# Side-chain substitutions in a minibinder against a NO VEIN C-terminal domain

The binder covered a surface where a loop, a helix and a strand of the target met, presenting methionine side chains and exposed backbone among largely basic residues. The target was the Protein NO VEIN C-terminal domain-containing protein from Flavobacteriales, and the binder was a helical protein of 92 residues. All structures and binding effects came from computation rather than experiment.

Target sequence: MKKREIKDVHKNSCGSIATCKENGREFVLKNANDFYKVRIDNGVVPKGEEPKCCDYYFFKEDEIEIFVELKGSDVKRAFLQIEQSIKDFSYKYPKNYAFVISSKMPKSTDEQRAMDKFKKNNKNVSLRVKTNKLECSYNSDSKDIENIK

Starting binder sequence: MRIQELYEEFWDIRQDVLMDLDNEELKKKARKQFEKIMKRLEKKEKELENGEDPDEELTEEEREELLKDIREYMAGIRRSMAFLEALERAAQ

Predicted structure:
């Protein structure tokens, strides 16, 4: 496994609420004060580079990693992009999340199968797909993400 | 749209099961919930086919499109129930 380095210039300290939003699709993390936000696609990874990575990465050192893809309708590609980003950047912290915020709910057999394959290949990663907006919060008592909605 | 809400409920439950495949109680609950969602979709399908749920604001094209969506949702739910049965069988 070949891990890529994230330089400090790409790590942006979060406030109490961390967000990313593109084309009407949004991810929100509450209680994010000790998290860093990283733009991967067109940030750490140059625009147009293949294989494609996900849009954003949020992490709390030694505790939690969150990979986020804001995708139109191609949820299958979102899974591939997140998988590539985990391969390239994950520090294997105790809690690992993958969030896909899409414009449409996955309907097809191929999309269901792709999600199942992602889980089979990434058993330690908690995956969630939501339309338009995904909101969650960090709980310092449990050191985990909760209230995913 | 009420039908879209039913499918989103199904999808959320499916995701919960996928993240906890060893949880037999969750899988039992999920099958029961999938059956309830399926019955509601079947009822809505029949209402639209028979004109018994008339929405005079629906064009014929809108009605046909809605029926197509309902049938696609039901097919996805049937596949997921078959998946749960396969997991149960494999655990034996």
């Amino acid at each position: 496994m070949k891990k890529r380095e994230i330089k400090d210039v790409h790590k942006n300290s979060c406030g109490s609420i961390a967000t990313c939003k593109e084309n009407g699709r949004e991810f929100v993390l509450k209680n994010a004060n000790d998290f860093y936000k990283v733009r991967i696609d067109n940030g750490v990874v140059p625009k147009g580079e293949e294989p494609k990575c996900c849009d954003y990465y949020f992490f709390k050192e030694d505790e939690i990693e969150i990979f986020v893809e804001l995708k139109g309708s191609d949820v299958k590609r979102a899974f591939l992009q997140i998988e590539q980003s985990i391969k390239d950047f994950s520090y294997k912290y105790p809690k690992n999340y993958a969030f896909v915020i899409s414009s449409k709910m996955p309907k097809s057999t191929d999309e269901q199968r792709a999600m199942d394959k992602f889980k089979k290949n990434n058993k330690n990663v908690s995956l969630r797909v939501k339309t338009n907006k995904l909101e969650c919060s960090y709980n310092s008592d449990s050191k985990d993400i909760e209230n995913i909605k | 749209m009420r039908i879209q809400e039913l499918y989103e409920e199904f999808w959320d439950i499916r995701q919960d099961v996928l993240m906890d495949l060893d949880n037999e109680e969750l899988k039992k609950k999920a099958r029961k919930q999938f059956e309830k969602i399926m019955k509601r979709l079947e009822k809505k399908e029949k209402e639209l086919e028979n004109g018994e749920d008339p929405d005079e604001e629906l064009t014929e094209e809108e009605r046909e499109e809605l029926l197509k969506d309902i049938r696609e949702y039901m097919a996805g739910i049937r596949r997921s129930m078959a998946f749960l049965e396969a997991l149960e069988r494999a655990a034996q």

Binder helix 1 made most of the initial contacts, and helix 3 supplied the rest. Each candidate was built from and compared with the reference, the best design up to that point. Below, residues numbered up to 92 are the binder's, and higher numbers are the target's.

## 1. Q15F

When Q15F was introduced, the predicted complex was weaker. In helix 1, Q15 had rested against target M115, R128 and V129 and hydrogen-bonded to the V129 backbone. Phenylalanine cannot form that bond, which may have mattered in this background, but the candidate had no reliable pose to interpret. The starting design remained the reference.

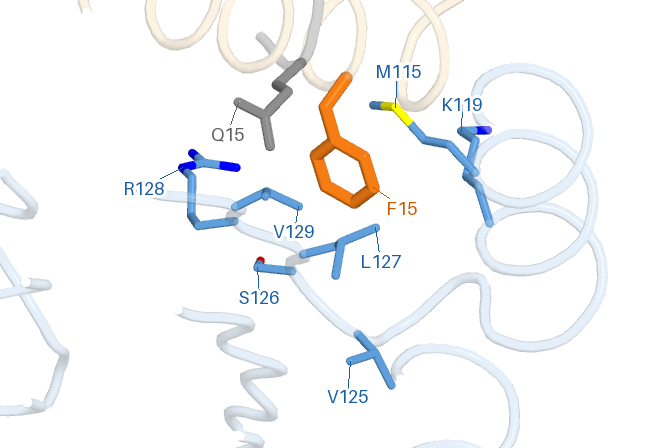
Q15F, with the old side chain in gray, the new in orange, and target residues including M115, R128 and V129 in blue. Dashes in these pictures mark polar contacts in a single prediction; a bond that most other predictions lack is treated as absent in the text.

## 2. L18E

According to the prediction, L18E made the binder better at holding the target. L18, in helix 1, had touched target M115, D116 and K119, whereas glutamate formed a salt bridge with K119. An acid plausibly suited this partly charged patch better than leucine did. The candidate became the reference.

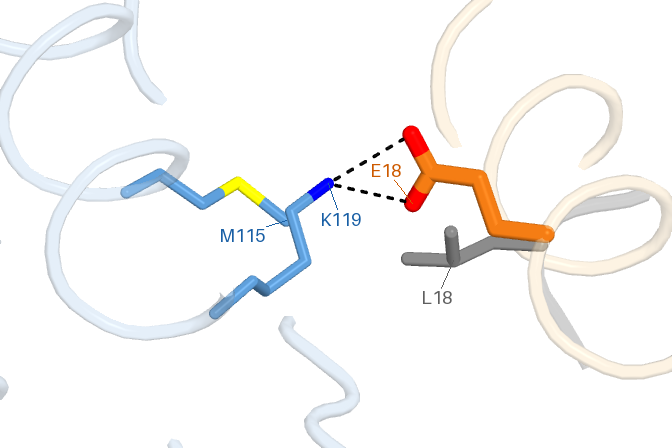
L18E near target M115 and K119, with the old binder overlaid on the new pose.

## 3. W11I

Predicted affinity after W11I was greatly reduced. W11, in helix 1, had nestled against target M105, P106, Q112 and M115 and hydrogen-bonded to the P106 backbone. The candidate could not be placed with confidence, but the smaller, branched isoleucine probably failed to cover the surface that an aromatic ring could. W11 was retained.

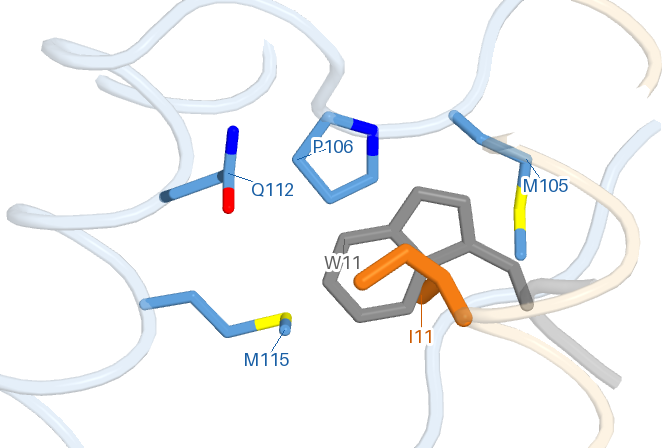
W11I beside target M105, P106, Q112 and M115.

## 4. W11F/Q15F

With W11F/Q15F, computed binding went up. F11 still met target M105, P106 and M115, although it gave up tryptophan's hydrogen bond and Q112 contact. F15 lost the bond to the V129 backbone but lay against L127 as well as M115, R128 and V129. Elsewhere, binder F83 gained contact with target K119 and K120, while E18 lost its salt bridge.

Q15F had been unfavorable alongside W11 and L18, so the smaller ring at position 11 may have let both phenylalanines settle around M115. W11F was never tried alone, however, and neither substitution could be credited separately. Both were carried forward.

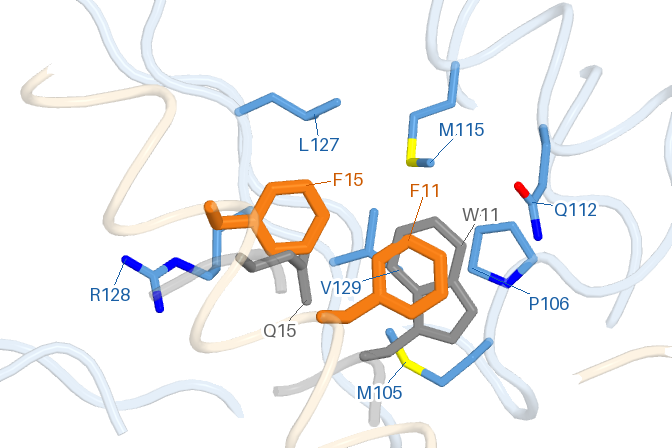
W11F/Q15F with target residues including M105, P106, M115, L127 and V129.

## 5. S80N

When S80N was introduced, the modelled complex was much weaker. Serine and asparagine alike only grazed target Q112 from helix 3. Binder M19 lost contact with target S126, and F83 with K120, although E18 regained its salt bridge. The larger side chain may have disturbed the seating of the helices, but the local contacts did not explain so large a loss. S80 was kept.

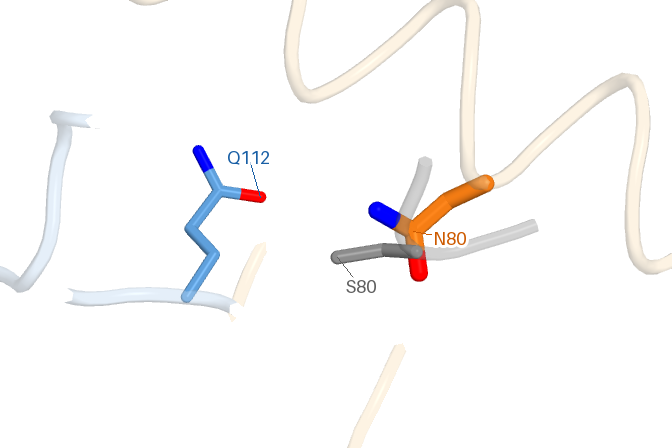
S80N next to target Q112.

## 6. K29E

According to the prediction, K29E made the binder worse at holding the target. Neither side chain at this helix 2 position contacted the target consistently. Binder F83 lost its packing against target D116, K119 and K120, while E8 and E18 gained polar contacts, suggesting an indirect effect. The reference was unchanged.

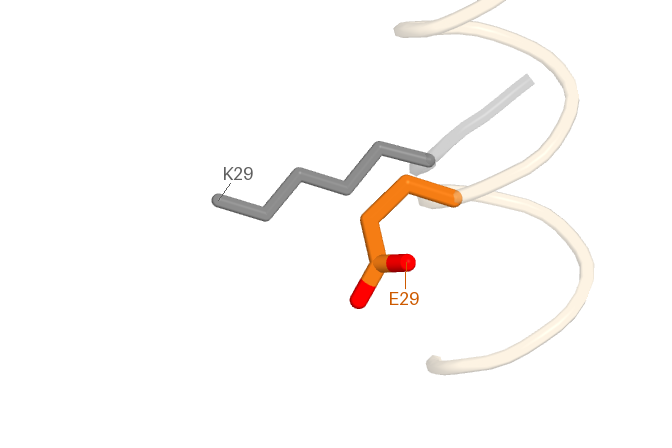
K29E, with no target residue near enough to draw.

## 7. M19D

Predicted affinity after M19D was improved. M19, in helix 1, had simply leaned on target S126. Aspartate preserved that contact, added a hydrogen bond to S126, and formed salt bridges with K119 and R128. A carboxylate appeared to complement this polar, basic site better than methionine did. The candidate became the reference.

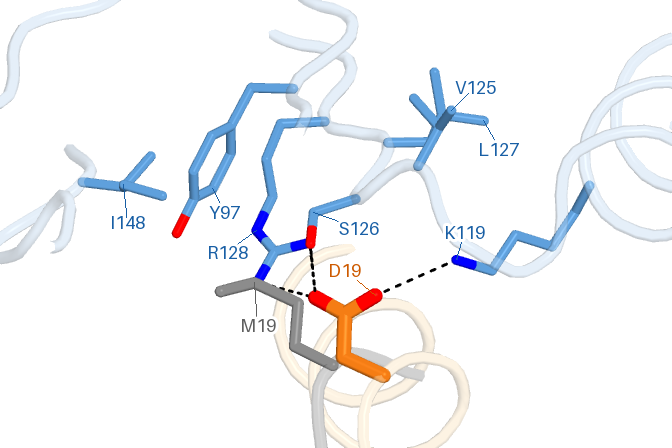
M19D among target residues including K119, S126 and R128.

## 8. M38L

With M38L, computed binding stayed about level. Neither hydrophobic residue engaged the target steadily from helix 2. Binder E8 exchanged packing against target T131 for a hydrogen bond to its backbone, and E18 paired with K119, without evident net benefit. The substitution was not adopted.

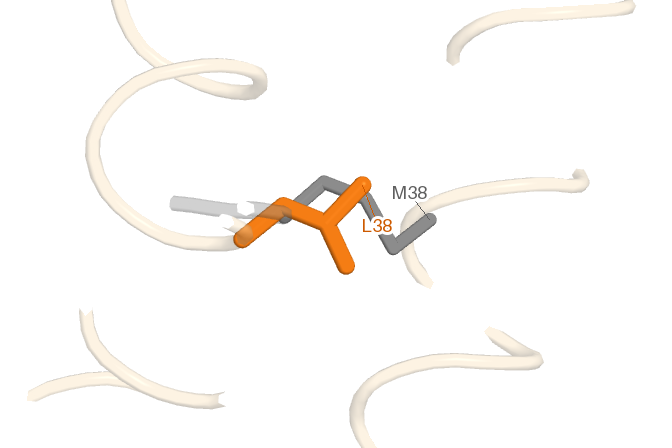
M38L, with no target residue within drawing distance.

## 9. D55E

When D55E was introduced, the predicted complex was tighter. This binder loop position had no persistent target contact before or after. Binder Y7 gained packing against target P106, and E8 a hydrogen bond to the T131 backbone. That bond had also appeared in candidates that did not improve, so the contacts offered no clear explanation. D55E was carried forward.

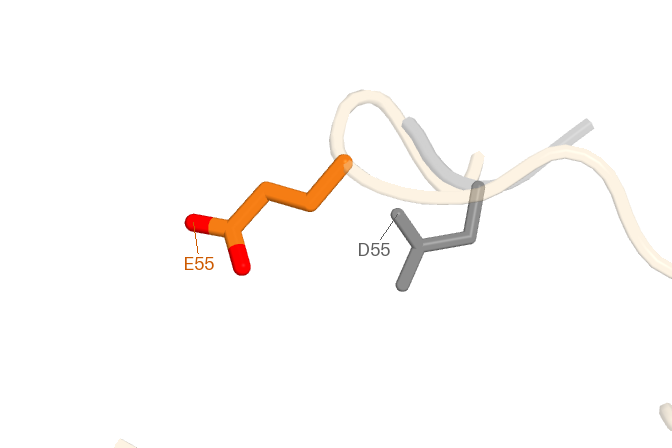
D55E, with the old binder overlaid on the new pose and no target residue close enough to show.

## 10. F83D

According to the prediction, F83D left the binder worse at holding the target. From helix 3, F83 had lain across target D116, K119 and K120, whereas aspartate made no lasting contact. The ring probably used the hydrocarbon stems of the lysines, which a short acid could not cover, and D116 may have repelled the new charge. F83 was retained.

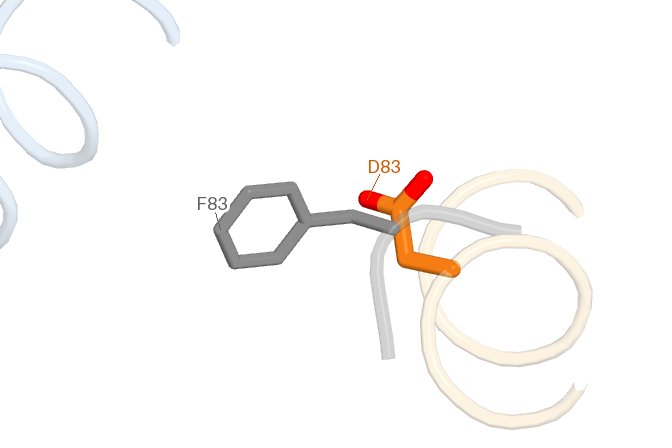
F83D, with the old binder overlaid on the new pose and no target residue near enough to draw.

## 11. F11Q/F15R

Predicted affinity after F11Q/F15R was sharply reduced. F11 had contacted target M105 and M115, and F15 had covered M115, L127, R128 and V129. No dependable pose emerged for the candidate. Loss of aromatic packing and a positive charge near R128 were both plausible causes, but the substitutions could not be separated. Neither was kept.

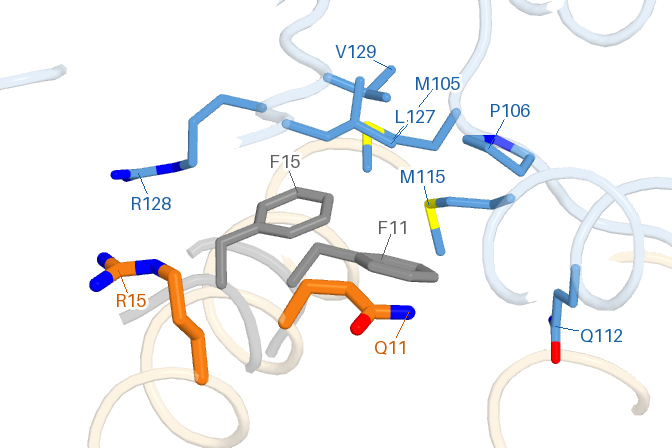
F11Q/F15R with target residues including M105, M115, R128 and V129.

## 12. Y7F

With Y7F, computed binding went down steeply. Y7, in helix 1, had lain along target M105, P106 and K107 and hydrogen-bonded to Q112 and the P106 backbone. Phenylalanine, lacking only the hydroxyl, held no stable target contact, and binder F83 also lost D116 and K119. The hydroxyl therefore seemed to anchor the ring against the target loop. Y7 was retained.

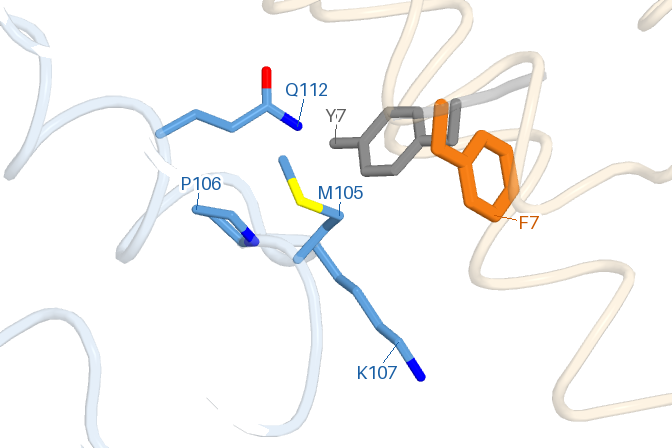
Y7F beside target M105, P106, K107 and Q112.

## 13. Y73E

When Y73E was introduced, the modelled complex was about as tight as before. Both side chains touched target K107 from helix 3, and glutamate added a salt bridge. Binder D69 and E72 already paired with that lysine, so another acid may have had little to offer. The reference stood.

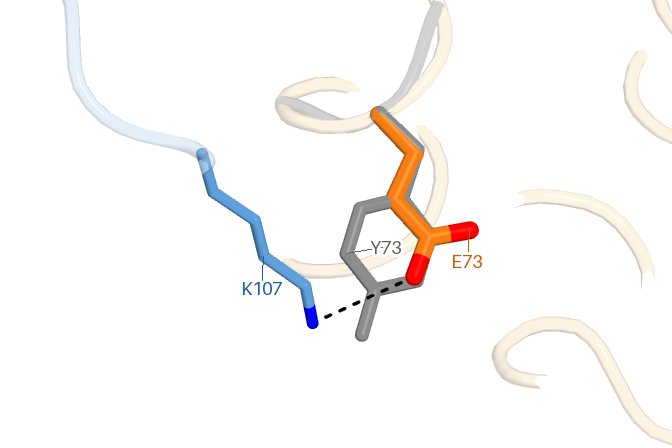
Y73E next to target K107.

## 14. R14A

According to the prediction, R14A made the binder far worse at holding the target. R14, in helix 1, had formed a salt bridge with target D116, whereas alanine had no consistent contact. Binder Y7 also lost packing against P106, and F83 against D116 and K119, suggesting that the charge pair helped position the wider interface. R14 was kept.

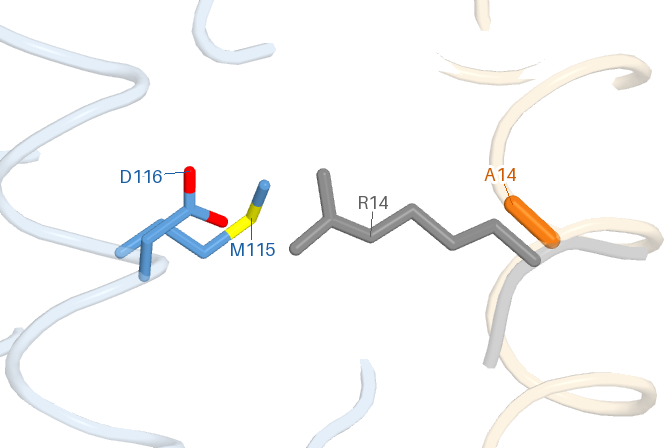
R14A near target M115 and D116.

## 15. K29E/E35K

Predicted affinity after K29E/E35K was reduced. Neither helix 2 position had steady target contact before or after. Binder Y7, E18 and F83 lost packing against target P106, K119 and D116, respectively, although D19 regained a salt bridge with K119. The pair preserved net charge yet was unfavorable, as K29E alone had been, and the cause remained unclear. It was not adopted.

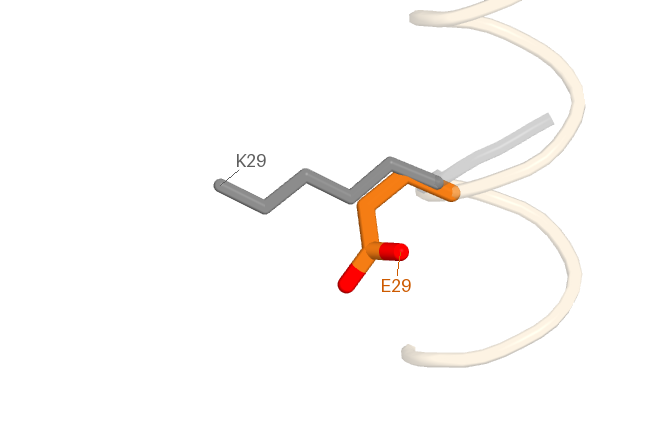
The K29E substitution of K29E/E35K, with no target residue close enough to show.

## The final design and what the predictions favored

Candidate 9, carrying W11F/Q15F/L18E/M19D/D55E, was the best overall. It was predicted to bind far better than the starting design, and its interface was modelled with confidence.

Final binder sequence: MRIQELYEEFFDIRFDVEDDLDNEELKKKARKQFEKIMKRLEKKEKELENGEDPEEELTEEEREELLKDIREYMAGIRRSMAFLEALERAAQ

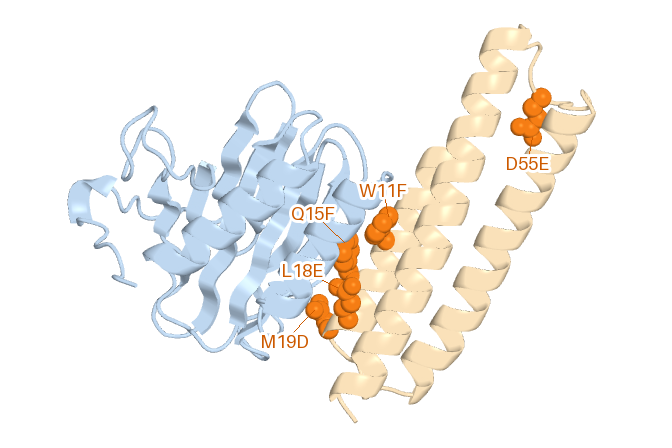
The final complex, with the target in pale blue, the binder in pale orange, and side chains differing from the start as orange spheres.

The predictions favored an aromatic center on binder helix 1. This comprised tyrosine at position 7, hydrogen-bonded to target P106 and Q112, and phenylalanines together at 11 and 15, covering M105, M115 and the neighboring strand. On helix 3, they preferred phenylalanine to aspartate at 83, against target D116, K119 and K120. Around these rings they favored locally matched charges: arginine at 14 for target D116, and acids at 18 and 19 near K119 and R128, although the salt bridges to K119 came and went.

The predictions argued against isoleucine at 11, joint polar replacement of 11 and 15, loss of the Y7 hydroxyl or the R14 side chain, and asparagine at 80. An extra acid facing target K107 brought no clear gain. Away from the interface, glutamate was favored at 55 and disfavored at 29, for reasons the contacts did not establish.